Designing a nanobody against a DUF3572 domain-containing protein

The starting design is a nanobody that rests all three of its binding loops, the CDRs, on a largely helical face of its target, a DUF3572 domain-containing protein. Every structure and outcome here comes from computation, not from laboratory measurement.

Target sequence: MRQDEAEVIGVQALGWIAAKDDLLDVFMGSSGVGLDMMRENAQDPEFLASVLDFLCLDDAWVTEFCESHDLPTDRPMRARQALPGGQQVHWT

Starting nanobody: QVQLVESGGGLVQPGRSLRLSCAASGYTYDYIEMAWYRQAPGKQRELVASIFIGDLTDYADSVKGRFTISRDNGKNTVYLQMNSLKPEDTAVYYCNVGYGAYWGQGTQVTVSS

This is the structural model for those sequences.
Amino acid sequence: MRQDEAEVIGVQALGWIAAKDDLLDVFMGSSGVGLDMMRENAQDPEFLASVLDFLCLDDAWVTEFCESHDLPTDRPMRARQALPGGQQVHWT
Amino acid sequence: QVQLVESGGGLVQPGRSLRLSCAASGYTYDYIEMAWYRQAPGKQRELVASIFIGDLTDYADSVKGRFTISRDNGKNTVYLQMNSLKPEDTAVYYCNVGYGAYWGQGTQVTVSS
Repeated sequence: MRQDEAEVIGVQALGWIAAKDDLLDVFMGSSGVGLDMMRENAQDPEFLASVLDFLCLDDAWVTEFCESHDLPTDRPMRARQALPGGQQVHWT
Repeated sequence: QVQLVESGGGLVQPGRSLRLSCAASGYTYDYIEMAWYRQAPGKQRELVASIFIGDLTDYADSVKGRFTISRDNGKNTVYLQMNSLKPEDTAVYYCNVGYGAYWGQGTQVTVSS
């Protein structure tokens, strides 16, 4: 998956989170990011990676997001891997 | 497939108004950012106005106080109300969603005395 494809999926995921009444608040609270900071960073691949990390915390969220966007359920994780930090070597 | 269809362009006299519309289709309505850009002949495409979730808006300095961006309650249509039009507003106006991910074909606005 190309990074520009992954960024589109990241923006879609942010939009899906924002459309859920309480989920946007949970994301902002857990990340410390408010609406102004989201607006400033919404094109930043590192920020979009954090959005996909948040989405992937819950399999039900991933499933519902993918159903609403006609995506295979592995697509959010593959997009995460194409964004910064997705390809890093881990010592643990 | 996302499709964007602009409408509302045309030829108008200076000082008049136009209202542009952009209908987005092809996904669940969840766009966090929708925007209008314009491109005059021989110039780079420039941001005119944007609207973000929570109704956060931003405007180019050249249009502040004259143009208003809005979206409908369904959030699949974005509007640009253009008041007090000037000849320098003449351009092709493009709808954009997803921070450059999807673009419309453009609608011509011509302001001529």

Residues are numbered sequentially along each chain, not by an antibody scheme. In CDR1, D30 lies against target G15 and W16, and I32 against target V11, L14 and G15. In CDR2, F52 meets target M38 and R39, I53 meets target A18, L24 and L35, and L56 meets target L35, D36 and R39. In CDR3, Y99 covers target A42 and Q43. Each trial alters the working design, meaning the best one so far, and all changes are in the binder.

1. D30 touches target G15 and W16, and L56 touches target L35, D36 and R39. How do D30N and L56Y together affect predicted binding? Negatively, most likely. The variant has no reliable pose, so contacts cannot show whether the lost charge or the bulkier ring is responsible. Neither change is kept.

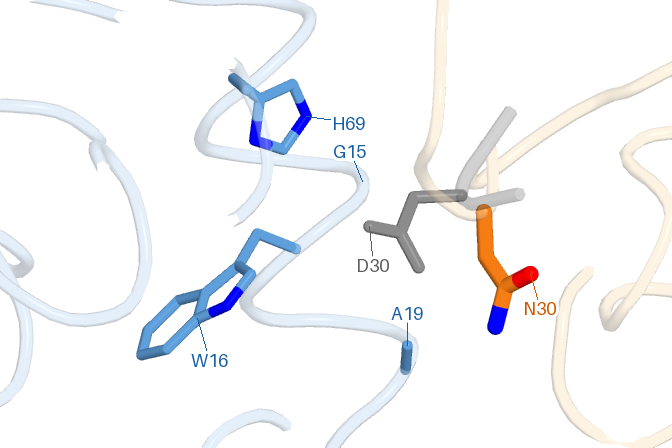
D30N is shown near target G15, W16, A19 and H69, with the old side chain gray, the new one orange and target residues blue. In every panel, a dashed line is a polar contact in that particular model; the text follows the consensus of the predictions, so the two can differ.

2. Y27 has no steady partner, I32 sits on target V11, L14 and G15, and Y99 on target A42 and Q43. Is predicted binding gained or reduced with Y27L, I32Y and Y99R? Reduced. The nanobody cannot be placed with confidence. Tyrosine may crowd position 32, but the three effects cannot be separated.

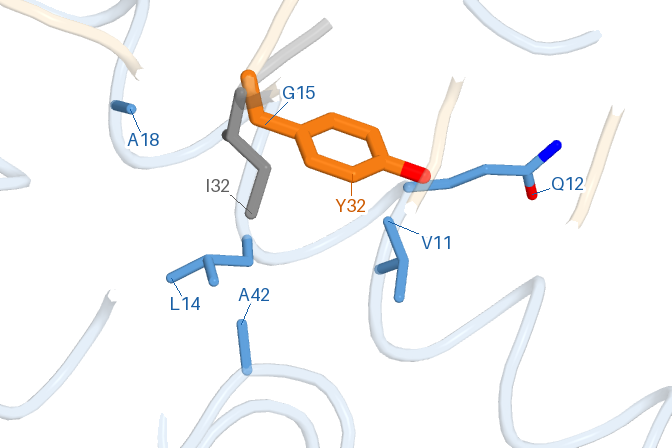
I32Y is laid onto the earlier pose, beside target V11, Q12, L14, G15, A18 and A42.

3. D58 just grazes target R39. Does D58L bring stronger predicted binding than the working design has? No, it weakens, and no dependable pose emerges. Aspartate may offer a useful attraction to the positive arginine even with little direct contact, which leucine cannot do.

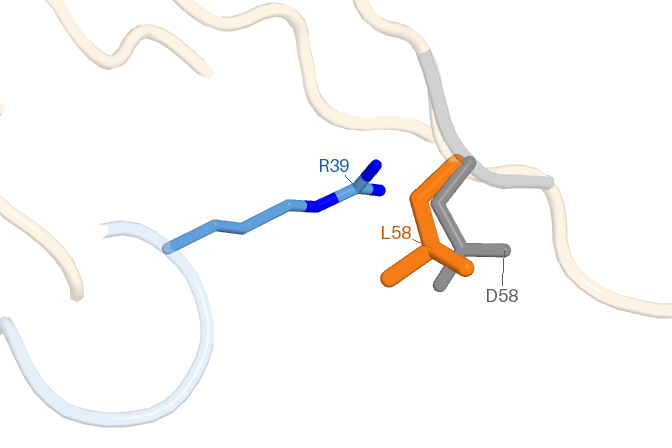
D58L is laid onto the earlier pose, beside target R39.

4. I32 rests on target V11, L14 and G15, while D58 brushes target R39. What is the impact of I32S with D58F on modelled binding? Most likely negative, again with no settled pose. Lost hydrophobic packing, lost charge or both could be the cause. The starting design remains the working design.

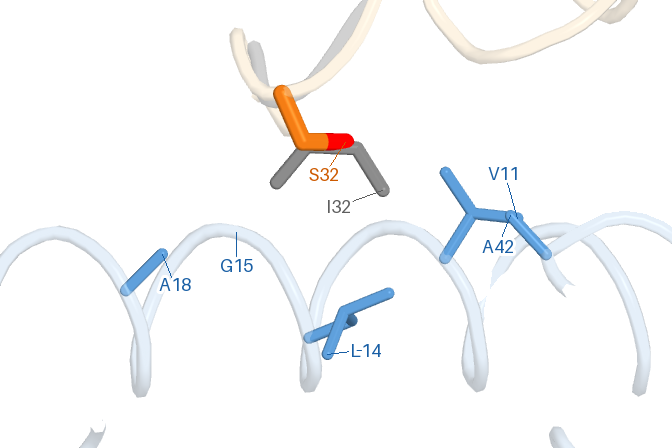
I32S is laid onto the earlier pose, among target V11, L14, G15, A18 and A42.

5. I53 contacts target A18, L24 and L35, and G98 has no steady contact. Is predicted binding gained or reduced with I53L and G98E? Gained, and both changes carry forward. L53 keeps only target L35, while E98 reaches target V11 and Q12. Nearby, Y99 adds target V11, A101 meets target V8, and Y102 hydrogen-bonds to target Q12, though D30 leaves target G15 and W16. Closer engagement of CDR3 plausibly explains the gain, but neither change is tested alone.

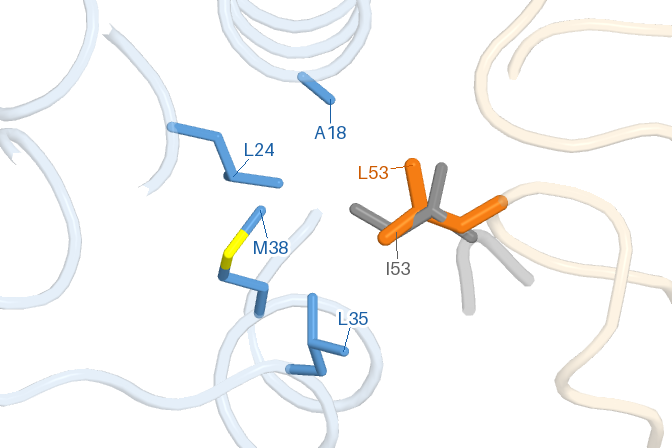
I53L is shown with target A18, L24, L35 and M38.

6. I32 now touches target L14 and G15. Does I32L bring stronger predicted binding? Yes, far stronger, and it joins the working design. L32 spans target V11, L14 and G15, and D30 settles against target A19. Leucine branches farther from the backbone than isoleucine, which probably fits this hydrophobic patch better, where the target's glycine leaves room for close approach.

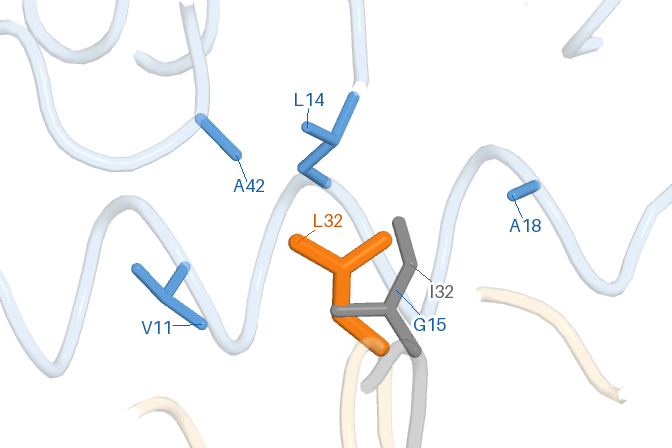
I32L is shown with target V11, L14, G15, A18 and A42.

7. E98 lies against target V11. How does E98I affect predicted binding? Negatively, most likely, so E98 stays. I98 touches target V8, V11 and Q12, but the hydrogen bond from Y102 to target Q12 disappears. The wider hydrophobic contact seems not to repay the loss of that polar link.

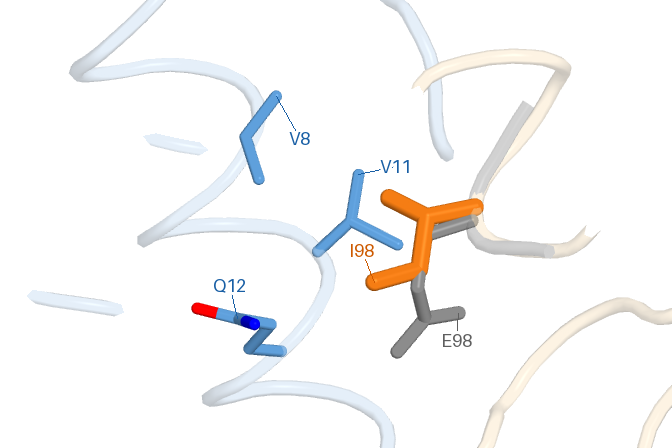
E98I is shown with target V8, V11 and Q12.

8. Y29 leans on target H69, and Y102 hydrogen-bonds to target Q12. Is modelled binding gained or reduced with Y29Q and Y102I? Reduced, and both are dropped. Q29 still reaches target H69, whereas I102 has no steady contact. The missing hydrogen bond is the likelier cause, although the pairing leaves this unproven.

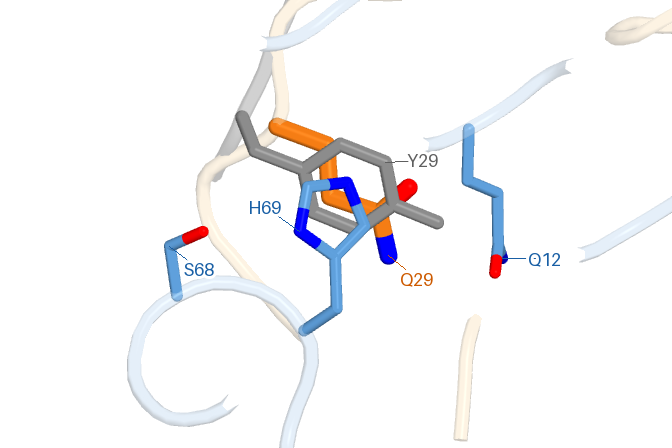
Y29Q is shown with target Q12, S68 and H69.

9. Y99 covers target V11, A42 and Q43. Does Y99F strengthen predicted binding? No, it weakens it, and tyrosine stays. F99 holds target A42 and Q43 but loses V11, while Y102 picks up target V8. The hydroxyl may extend the ring's reach or help orient it between the two helices.

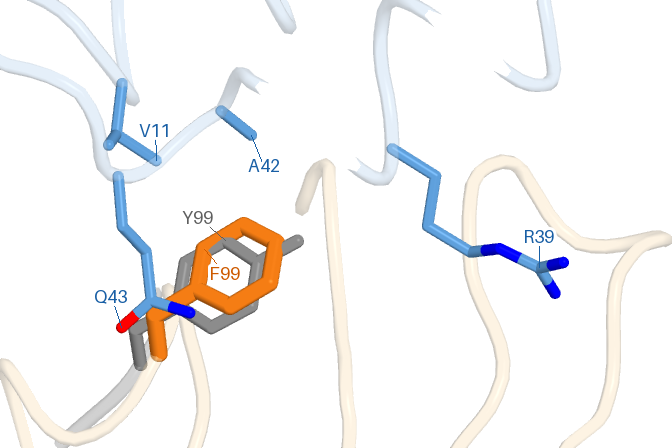
Y99F is shown with target V11, R39, A42 and Q43.

10. D30 rests on target A19, and L32 on target V11, L14 and G15. What impact do D30E and L32V have on computed binding? A negative one, most likely, so neither is kept. E30 only skims target G15 and A19, and V32 loses target G15, although L56 gains target D36. Valine may be too short, but the longer acid could also contribute.

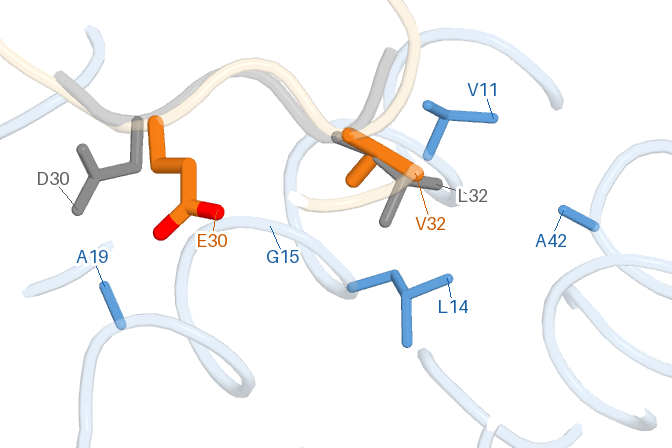
L32V and D30E are shown with target V11, L14, G15, A19 and A42.

11. F52 presses against target M38 and R39. Is predicted binding gained or reduced with F52I? Reduced. I52 retains target R39 but loses M38. A flat aromatic ring probably covers both long side chains in a way that the smaller, branched isoleucine cannot.

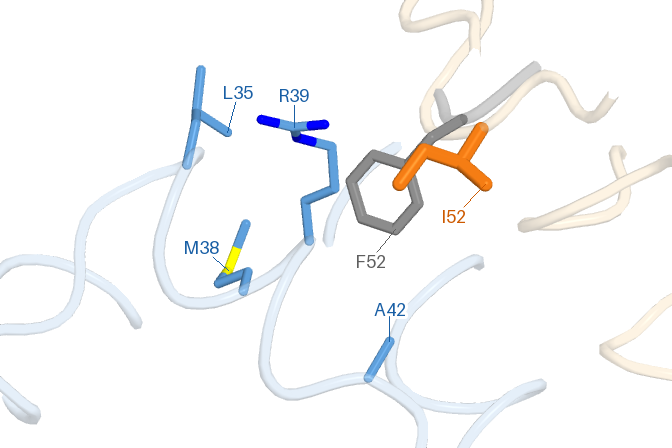
F52I is shown with target L35, M38, R39 and A42.

12. The working design still has F52 on target M38 and R39. Does F52S bring stronger predicted binding? No, it weakens greatly. There is no trustworthy pose to inspect, but a small polar serine presumably gives up most of the ring's packing.

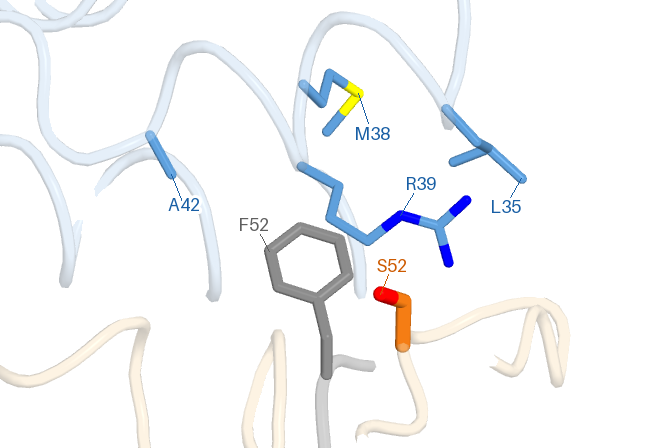
F52S is shown with target L35, M38, R39 and A42.

13. Y27 lightly brushes target S68, and A101 sits on target V8. How do Y27E and A101S affect modelled binding? Very negatively, most likely, and both are discarded. Neither new residue makes steady contact. D30 leaves target A19, and Y29 replaces Y102 as the hydrogen-bond partner of target Q12. Added polarity may unsettle this edge of the interface, through either change or both.

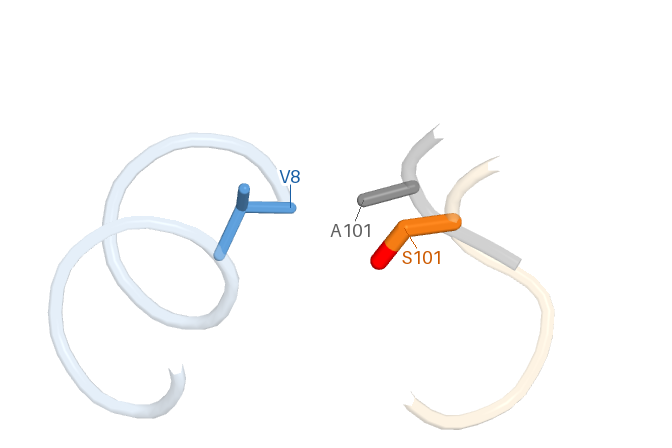
A101S is shown with target V8.

14. With F52 against target M38 and R39, is predicted binding gained or reduced by F52V? Sharply reduced, so F52 stays. V52 touches only target R39. Isoleucine keeps the same partner at a smaller cost, so the contacts alone do not explain the gap, but the series suggests that hydrophobic bulk matters here.

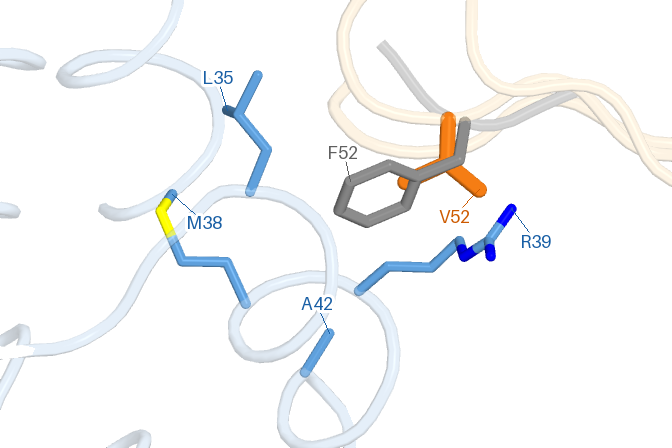
F52V is shown with target L35, M38, R39 and A42.

15. Y99 bridges target V11, A42 and Q43. Does Y99W bring stronger predicted binding than the working design has? No, it is far weaker, and the pose becomes uncertain. Tryptophan's double ring may be too large for the site. Since phenylalanine also falls short, both the size and the hydroxyl of tyrosine appear useful.

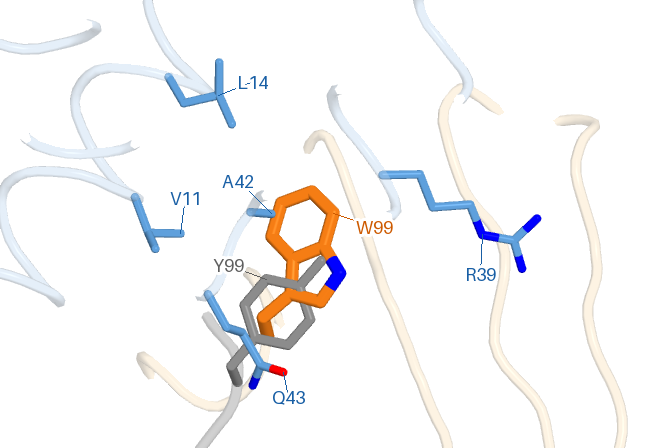
Y99W is shown with target V11, L14, R39, A42 and Q43.

16. Y29 touches target H69, D30 touches target A19, and L56 touches target R39. What is the impact of Y29S, D30G and L56I on predicted binding? Positive, most likely, and all three are kept. S29 has no steady contact, G30 skims target Q12, G15, W16 and A19, and I56 stays on target R39. The contacts do not readily explain the gain. Smaller residues may let CDR1 settle more comfortably, but no single change can take the credit.

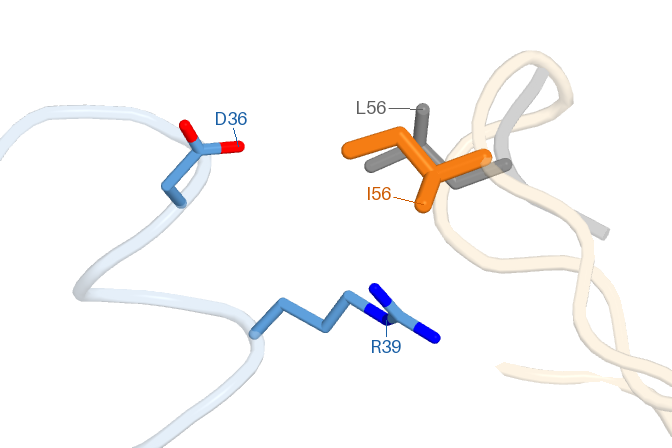
L56I is shown with target D36 and R39.

The best design overall comes from trial 16 and carries Y29S, D30G, I32L, I53L, L56I and G98E. Its predicted binding is far better than that of the start, with moderate confidence in the modelled interface.

Final nanobody: QVQLVESGGGLVQPGRSLRLSCAASGYTSGYLEMAWYRQAPGKQRELVASIFLGDITDYADSVKGRFTISRDNGKNTVYLQMNSLKPEDTAVYYCNVEYGAYWGQGTQVTVSS

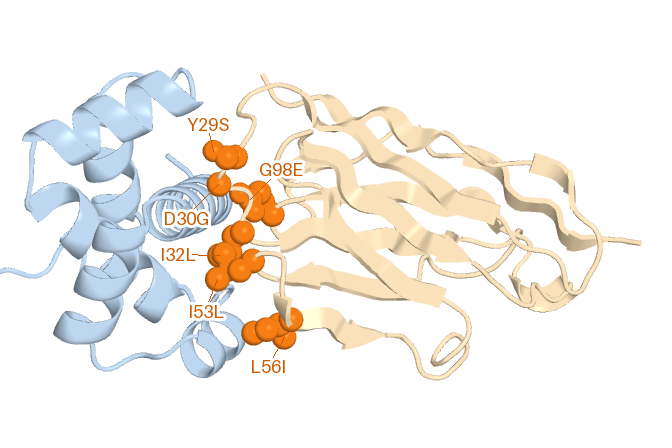
The whole final complex is shown with the target pale blue, the binder pale orange and side chains that differ from the start as orange spheres.

Against this target, the predictions favor a binder with closely fitted hydrophobic and aromatic side chains. Leucine at binder position 32, on target V11, L14 and G15, is the clearest single gain. Position 52 prefers phenylalanine across target M38 and R39, and position 99 prefers tyrosine spanning target V11, A42 and Q43.

Around that core, they favor E98 beside target V11, A101 on target V8, and Y102 hydrogen-bonded to target Q12, a bond whose loss always accompanies a poorer result. Y27 on target Q12 and H69, L53 on target A18 and I56 on target R39 complete the interface, with small residues at binder positions 29 and 30. Apart from E98, these surrounding choices are tested only in combination.

The predictions argue against shrinking F52, swapping Y99 for another aromatic, or replacing the acids D58 and E98 with hydrophobic residues, even where the replacement touches more of the target.